Researcher: The target is bacterial 3-deoxy-7-phosphoheptulonate synthase: MEKLLVDRKNGKDIIVKVGDIVIGREEKVIISGPCAVEDEKTVMSIAGSLKKLGVHMLRGGAFKPRTSPYSFQGLKFEGLKILKECGDEFNMPIVSEVMDARDLEEAYDYIDMIQIGSRNMYNYTLLKEVGKTKKPILLKRGMSATLNEWIYAAEYIMSEGNMNVVLCERGIRTFESYTRNTLDLNTVAVIKDKYRVPIIVDPSHATGFREYVKPMSLASIAAGADGLIIESHINPDNAISDARQTINVKEMKEIIDKVKQMNKIL

The starting binder is a nanobody, numbered sequentially along its chain: EVQLVESGGGLVQPGGSLRLSCVGSGRGFRLGSSGWYRQAPGQEPEFLARISGKGFTRYADSVKGRFTISRDLAKSTVYLQMDYLKPEDTAVYYCNAFVRELEEFAWGQGTQVTVSS

The predicted pose of the binder on its target:
């Protein structure tokens, strides 16, 4: 058996600090925000609303991976700057995706936690580059990736010296097509049992439907997830991207309240 | 109740410098994310610079290297230092700041900057 840094047998459980936020302890971390950074006014309003609910970290996409090159590609570096400004206003660390190693140097100072998106789980050049940094990494599972492939992607980052890795389960492609993806909650339990890194769950991308975000959020916490990352918006139907899976502030409050209740029992 | 008042505008020769000030006042006012914009007649407003609540700055490409935003939290004042001014910088300059008690951006009335040879 290979000696993996990520394996619980080979070290103490890892906690990941992002500013004042700690991922991997008893308190469940809630990350929320819009799918895409649209403009300063909209993101500031979302951030303020989420801060009042007790959301810990702000998310927003600035570089948007799209199937079509003609779809909205994001505000790019301007989007990162807007997201950082809004996060600073409410003392919320920000999470945003970097898709290309060439963009990492410029993006580094704006992002508190670097997201490696599902389409880039196999991008070993990017994984090695973020592994050379001290930034916390949110590593999303590839849409067709096995657990083993995902674990080795984490090992690529950790082997370069960056132990600050959080895994993110966000659903996989299966033969079932009723929802956008199939959320693999078995993997949450396995990672908590066998591996030393924290895991959070993204029920927004997993389901693709806002009406299923709450039940799959609660199921994820029950399965042992260290937190959630959820797309939310003050006006979800007018969101520039991913409107169908985006929940409103009221729904986000319901999830937070229920997670707190569950955490007292678990 | 919350007021933002710009000052420091005026007439300057090309290559000159000006320092704009924007003073915030009002009960419970705390200077948050603040920025500077300008608008020339018949044009859309242009973003220039912002400073976040924690001091992170960002600049429009058109003014990077020439303009510097700063602030004095004790005086509730944000500044825009403008160096190497060009005739193209002629505009009305506005500040804004996020007002946490209103959860909205407040705007000043503007100050005229004219750069002429």
């Amino acid at each position: 058996m290979e000696k993996l840094l990520v394996d619980r047998k080979n070290g103490k459980d890892i906690i990941v600090k992002v500013g004042d936020i700690v991922i991997g302890r008893e308190e469940k971390v809630i990350i929320s925000g819009p799918c895409a950074v649209e403009d300063e006014k909209t993101v500031m309003s979302i951030a303020g609303s989420l801060k009042k609910l007790g959301v810990h970290m702000l998310r927003g996409g600035a570089f948007k991976p799209r199937t079509s090159p003609y779809s909205f590609q994001g505000l790019k570096f301007e989007g990162l700057k807007i997201l950082k400004e809004c996060g600073d206003e409410f003392n919320m660390p920000i999470v945003s995706e970097v898709m290309d190693a060439r963009d990492l140097e410029e993006a580094y100072d704006y992002i508190d936690m670097i997201q490696i998106g599902s389409r880039n789980m196999y991008n070993y050049t990017l994984l090695k580059e973020v592994g050379k940094t001290k930034k916390p990494i949110l590593l999303k599972r590839g849409m067709s990736a096995t657990l083993n492939e995902w674990i080795y992607a984490a090992e690529y980052i950790m082997s370069e010296g960056n132990m600050n890795v959080v895994l993110c389960e966000r659903g996989i492609r299966t033969f079932e097509s009723y929802t956008r993806n199939t959320l693999d909650l078995n993997t949450v339990a396995v990672i908590k049992d066998k591996y030393r890194v924290p895991i959070i769950v993204d029920p927004s991308h997993a389901t693709g439907f806002r009406e299923y975000v709450k039940p799959m959020s609660l199921a994820s916490i029950a399965a042992g997830a260290d937190g959630l990352i959820i797309e939310s918006h003050i006006n979800p139907d007018n969101a520039i991207s991913d409107a169908r899976q985006t929940i409103n502030v009221k729904e986000m409050k319901e999830i937070i309240d229920k997670v707190k209740q569950m955490n007292k029992i678990l | 109740e919350v007021q933002l008042v710009e000052s420091g505008g005026g007439l300057v020769q090309p290559g000159g410098s000006l320092r704009l000030s924007c003073v915030g006042s009002g009960r419970g006012f705390r200077l948050g994310s603040s920025g500077w914009y300008r608008q020339a007649p018949g044009q859309e407003p242009e973003f220039l610079a912002r400073i976040s609540g924690k001091g992170f700055t960002r600049y429009a490409d058109s003014v990077k290297g020439r303009f510097t935003i700063s602030r004095d939290l004790a005086k509730s004042t944000v500044y825009l230092q403008m160096d190497y001014l060009k005739p193209e910088d002629t505009a009305v300059y506005y500040c804004n700041a996020f007002v946490r008690e209103l959860e909205e951006f407040a705007w000043g009335q503007g100050t005229q900057v004219t750069v002429s040879s």

Modeller: All structures and outcomes here are computed predictions, and none is a laboratory measurement.

Researcher: How does the binder mutant Gly53→Lys, in CDR2, fare?

Modeller: It comes out ahead in the prediction and becomes the best design so far. Glycine only grazes the target's Asp88 and Glu89, whereas lysine lies against Glu89. A positive side chain plausibly suits this acidic patch, although it forms no salt bridge and the binder's Arg100 loses its own to Glu89.

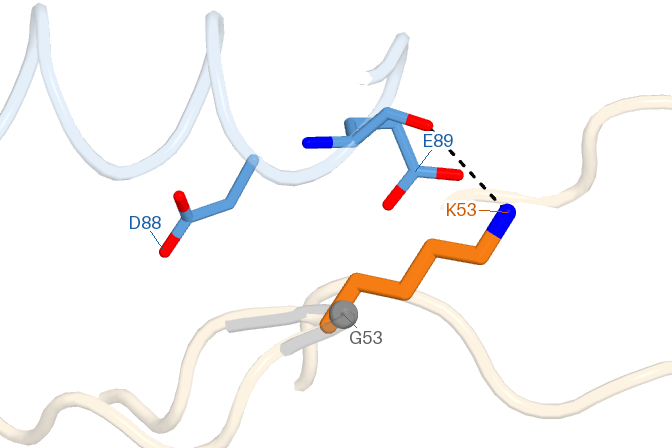
Gly53→Lys beside target Asp88 and Glu89, with the old residue gray, the new one orange and the target's residues blue. Here and below, any dashes link polar atoms that lie close in one sampled model; a bond that most other predictions lack is treated as absent in the text.

Researcher: With Lys53 in place, what about Lys54→Phe next door?

Modeller: The calculation strongly disfavors it, so Lys54 stays. That lysine rests against the target's Asp88 and hydrogen-bonds to Asn91, while the mutant has no reliable placement on the target. Phenylalanine has neither a charge nor a side-chain donor, which probably makes it a poor partner for these polar residues.

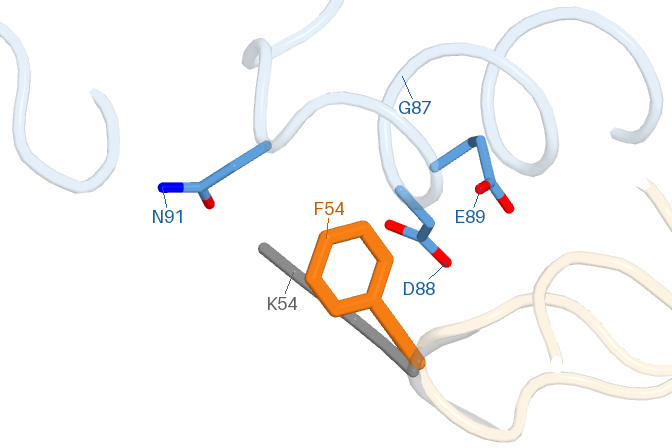
Lys54→Phe, overlaid on the earlier design's pose, near target Asp88, Glu89 and Asn91.

Researcher: And Arg50→Tyr, also in CDR2?

Modeller: This mutant falls far behind in the prediction and is dropped. Arg50 lies against the target's Glu40 and Glu85 and forms salt bridges with both. With tyrosine, the binding arrangement becomes uncertain, likely because a neutral ring cannot balance two carboxylates.

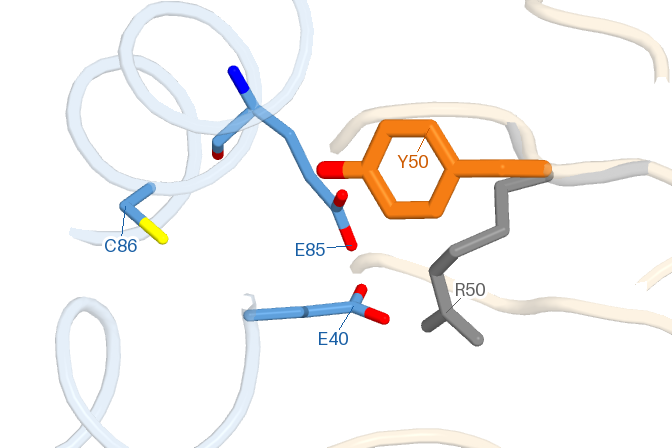
Arg50→Tyr, overlaid on the earlier design's pose, near target Glu40 and Glu85.

Researcher: What does Phe98→Leu do in CDR3?

Modeller: It is heavily disfavored by the calculation, and Phe98 remains. The ring nestles against the target's Met44, Glu89 and Phe90, but the leucine mutant cannot be placed with confidence. Leucine is hydrophobic too, so the site may need the size or flat face of an aromatic ring.

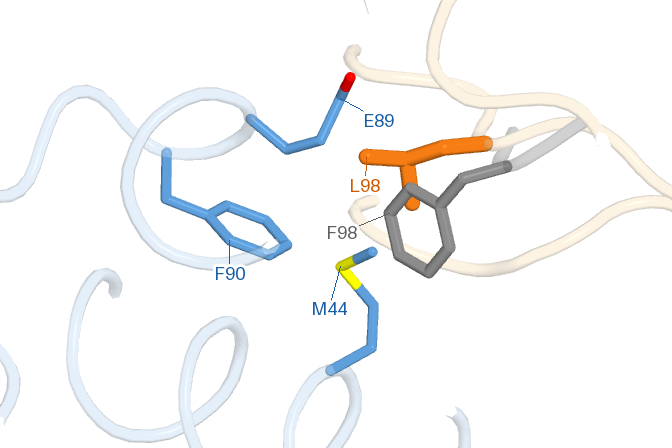
Phe98→Leu with target Met44, Glu89 and Phe90.

Researcher: How about Arg100→Gln in the same loop?

Modeller: The calculation favors it, and it joins Lys53 in the best design so far. Arg100, by now without its salt bridge, touches the target's Glu89 and Phe90 and hydrogen-bonds to the Glu89 backbone. Glutamine keeps the backbone bond and the Phe90 contact, and adds a hydrogen bond to the Glu89 side chain. That extra bond may explain the gain.

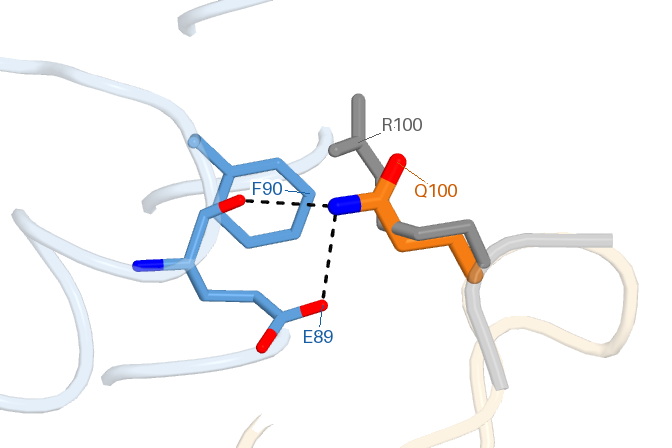
Arg100→Gln with target Glu89 and Phe90.

Researcher: Where does Arg58→Lys, in CDR2, land?

Modeller: Far behind in the prediction, so it is set aside. Arg58 forms salt bridges with the target's Glu40, Glu78 and Glu85 and leans on Lys81. Lysine preserves the charge, yet the mutant has no dependable docking position. Arginine's longer reach and broad guanidinium group probably engage several carboxylates in a way that one amino group cannot.

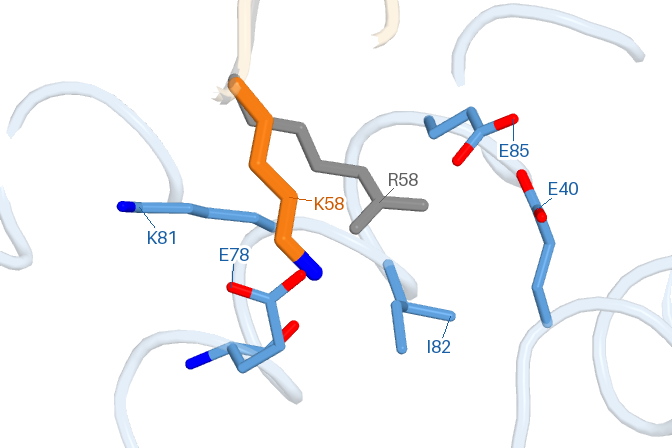
Arg58→Lys, overlaid on the earlier design's pose, near target Glu40, Glu78, Lys81 and Glu85.

Researcher: And Arg58→Phe?

Modeller: That is also strongly disfavored by the calculation, and Arg58 stays. Phenylalanine cannot pair with the target's glutamates, and the complex is again unresolved. Together with lysine, this suggests that neither a flat group nor a positive charge suffices alone. Arginine supplies both.

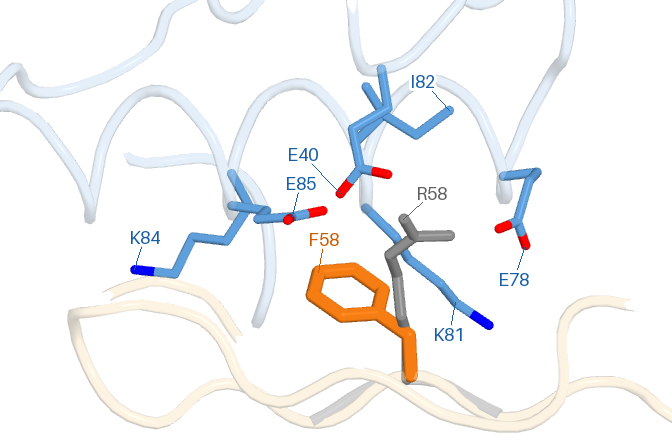
Arg58→Phe, overlaid on the earlier design's pose, near target Glu40, Glu78, Lys81 and Glu85.

Researcher: Back in CDR3, what happens with Phe98→Ser?

Modeller: It comes out far behind in the prediction and is discarded, with no trustworthy placement. Small, polar serine would leave the target's Met44 and Phe90 largely uncovered. Like leucine, it points to a need for a large ring here.

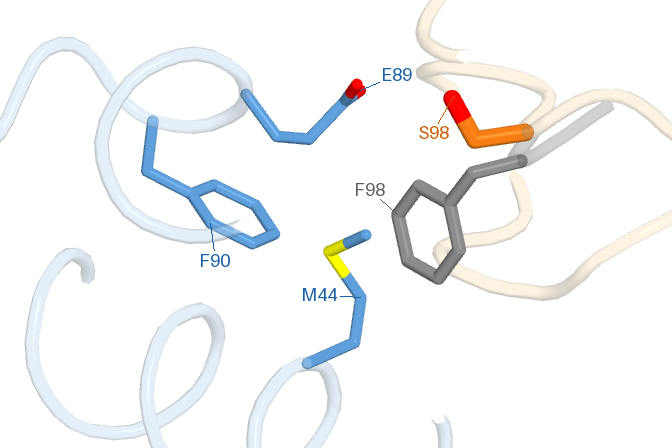
Phe98→Ser with target Met44, Glu89 and Phe90.

Researcher: What about Arg50→His in CDR2?

Modeller: The calculation disfavors it by a wide margin, so Arg50 is retained. As with tyrosine, no convincing complex emerges. Histidine is shorter than arginine and mostly uncharged at neutral pH, so it probably cannot replace the salt bridges to the target's Glu40 and Glu85.

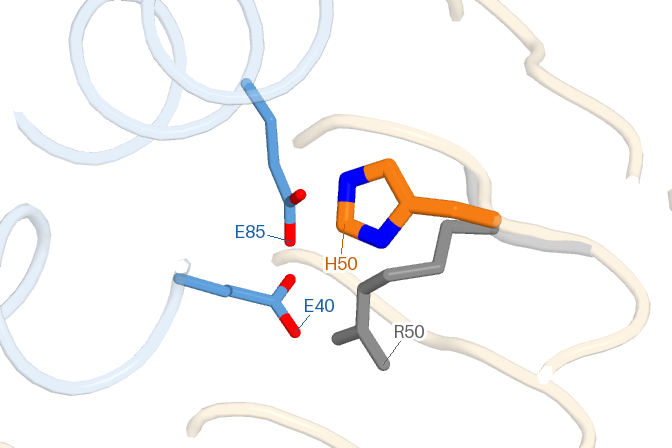
Arg50→His, overlaid on the earlier design's pose, near target Glu40 and Glu85.

Researcher: How does Gly32→Tyr fare in CDR1?

Modeller: It ends up far behind in the prediction, and glycine stays. Gly32 just brushes the target's Glu89. Tyrosine makes no consistent contact with the target, and the binder's neighboring Ser33 stops resting against Glu85. The loop may need glycine's small size or backbone freedom to position Ser33.

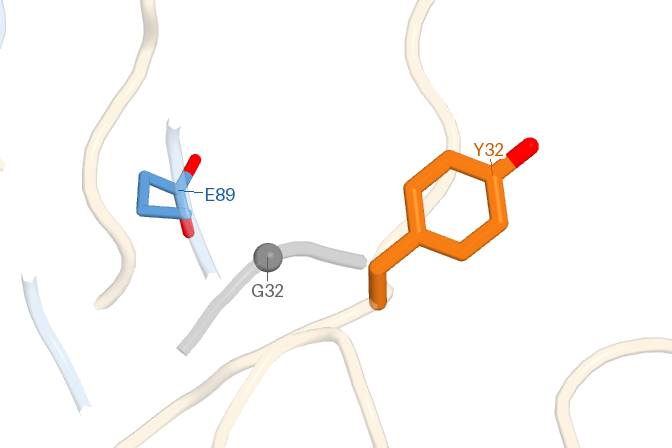
Gly32→Tyr with target Glu89.

Researcher: And Phe56→Tyr in CDR2?

Modeller: It is disfavored by the calculation, though less severely, and is not kept. Phe56 sits against the target's Lys81, Lys84 and Tyr110, while tyrosine retains only Lys84. The added hydroxyl gains no hydrogen bond and may shift the ring off the surface formed by the lysines' hydrocarbon stems and Tyr110.

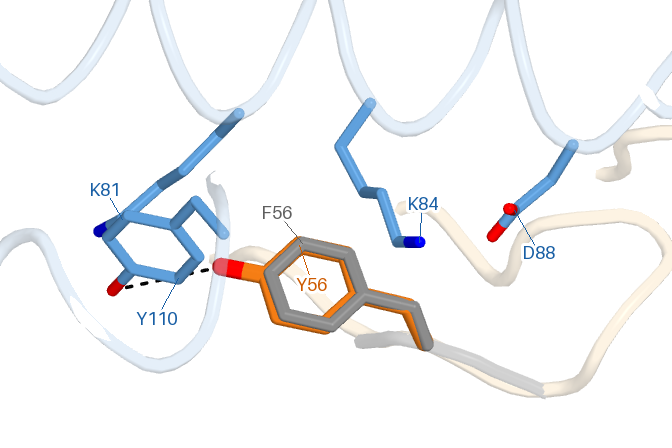
Phe56→Tyr with target Lys81, Lys84, Asp88 and Tyr110.

Researcher: What does Gln100→Glu do in CDR3?

Modeller: It comes out behind in the prediction, so Gln100 remains. Glutamate still touches the target's Phe90 but loses both hydrogen bonds to Glu89. The shape is nearly the same, so the likely cause is the loss of the amide donor, along with a negative charge placed beside another.

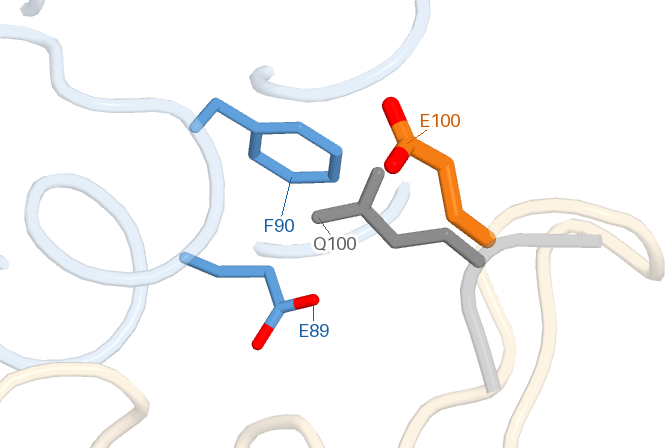
Gln100→Glu with target Glu89 and Phe90.

Researcher: How about Ser52→Tyr in CDR2?

Modeller: The calculation strongly disfavors this mutant, and serine stays. Ser52 fits against the target's Glu85 and Asp88 and hydrogen-bonds to Asp88. With tyrosine, the binder's position is uncertain. The hydroxyl survives, but on a bulky ring that probably overshoots Asp88 and crowds the site.

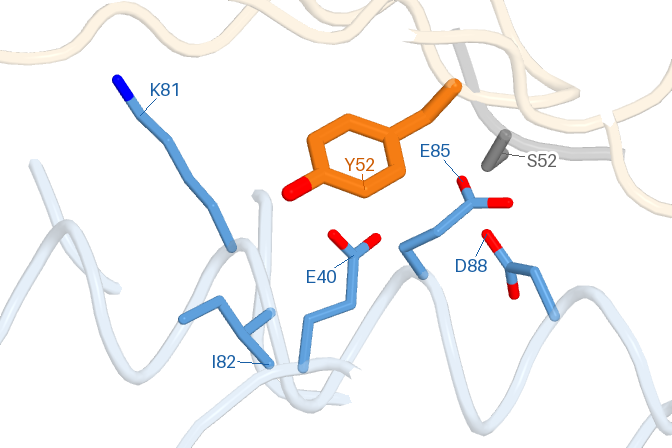
Ser52→Tyr with target Glu40, Lys81, Glu85 and Asp88.

Researcher: And Glu103→Leu in CDR3?

Modeller: It comes out ahead in the prediction and is carried forward. Glu103 forms a salt bridge with the target's Lys52. Leucine gives that up and settles against the target's Gly48 and Phe90. Covering this nonpolar surface seems to be worth more than the ion pair, and removing a negative charge near an acidic face may also help.

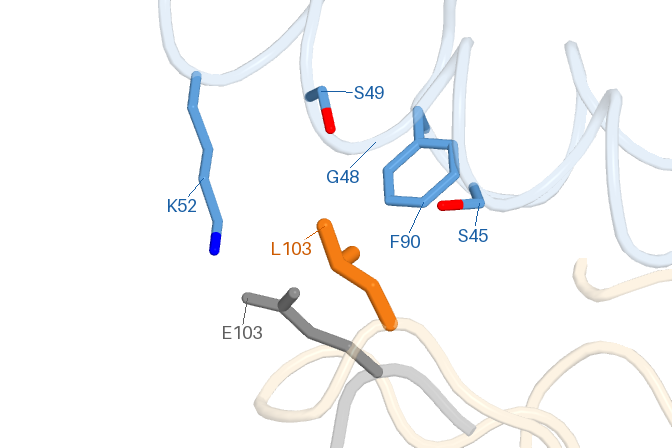
Glu103→Leu with target Gly48, Lys52 and Phe90.

Researcher: Which design is best overall?

Modeller: The one combining Gly53→Lys, Arg100→Gln and Glu103→Leu. It comes out far ahead of the start in the prediction, with a confidently modelled interface: EVQLVESGGGLVQPGGSLRLSCVGSGRGFRLGSSGWYRQAPGQEPEFLARISKKGFTRYADSVKGRFTISRDLAKSTVYLQMDYLKPEDTAVYYCNAFVQELLEFAWGQGTQVTVSS

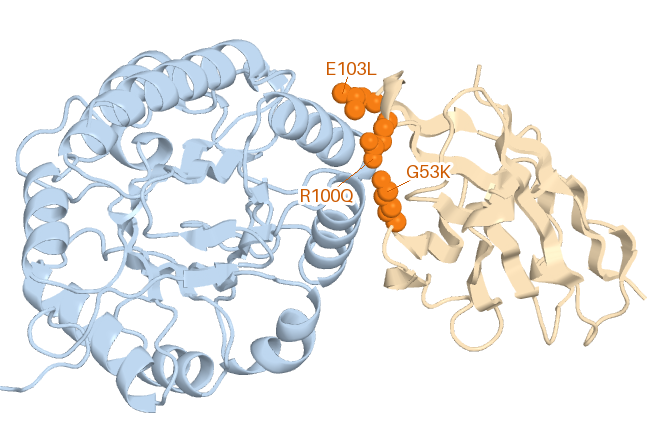
The final complex, with the target pale blue, the binder pale orange and the side chains that differ from the start as orange spheres.

Researcher: What does this target want from a binder?

Modeller: The predictions favor positive and hydrogen-bonding groups over its acidic helical face. Binder Arg50 and Arg58 carry the salt bridges to the target's Glu40 and Glu85, with Arg58 also reaching Glu78. Around the target's Glu85, Asp88, Glu89 and Asn91, they favor small Ser52, lysines at 53 and 54, and a neutral amide at 100.

On the nonpolar surfaces, they favor binder Phe98 against the target's Met44 and Phe90, Leu103 against Gly48 and Phe90, and Phe56 against Lys81, Lys84 and Tyr110. Binder Ser33 contacts the target's Glu85 and Glu89, and binder Phe105 its Glu40 and Met44, though neither is tested by an edit.

The predictions argue against replacing either arginine, even with lysine at 58, and against bulky rings at 32, 52 or 54. They also disfavor shrinking Phe98, adding a hydroxyl to Phe56, or putting an acid at 100, beside the target's Glu89.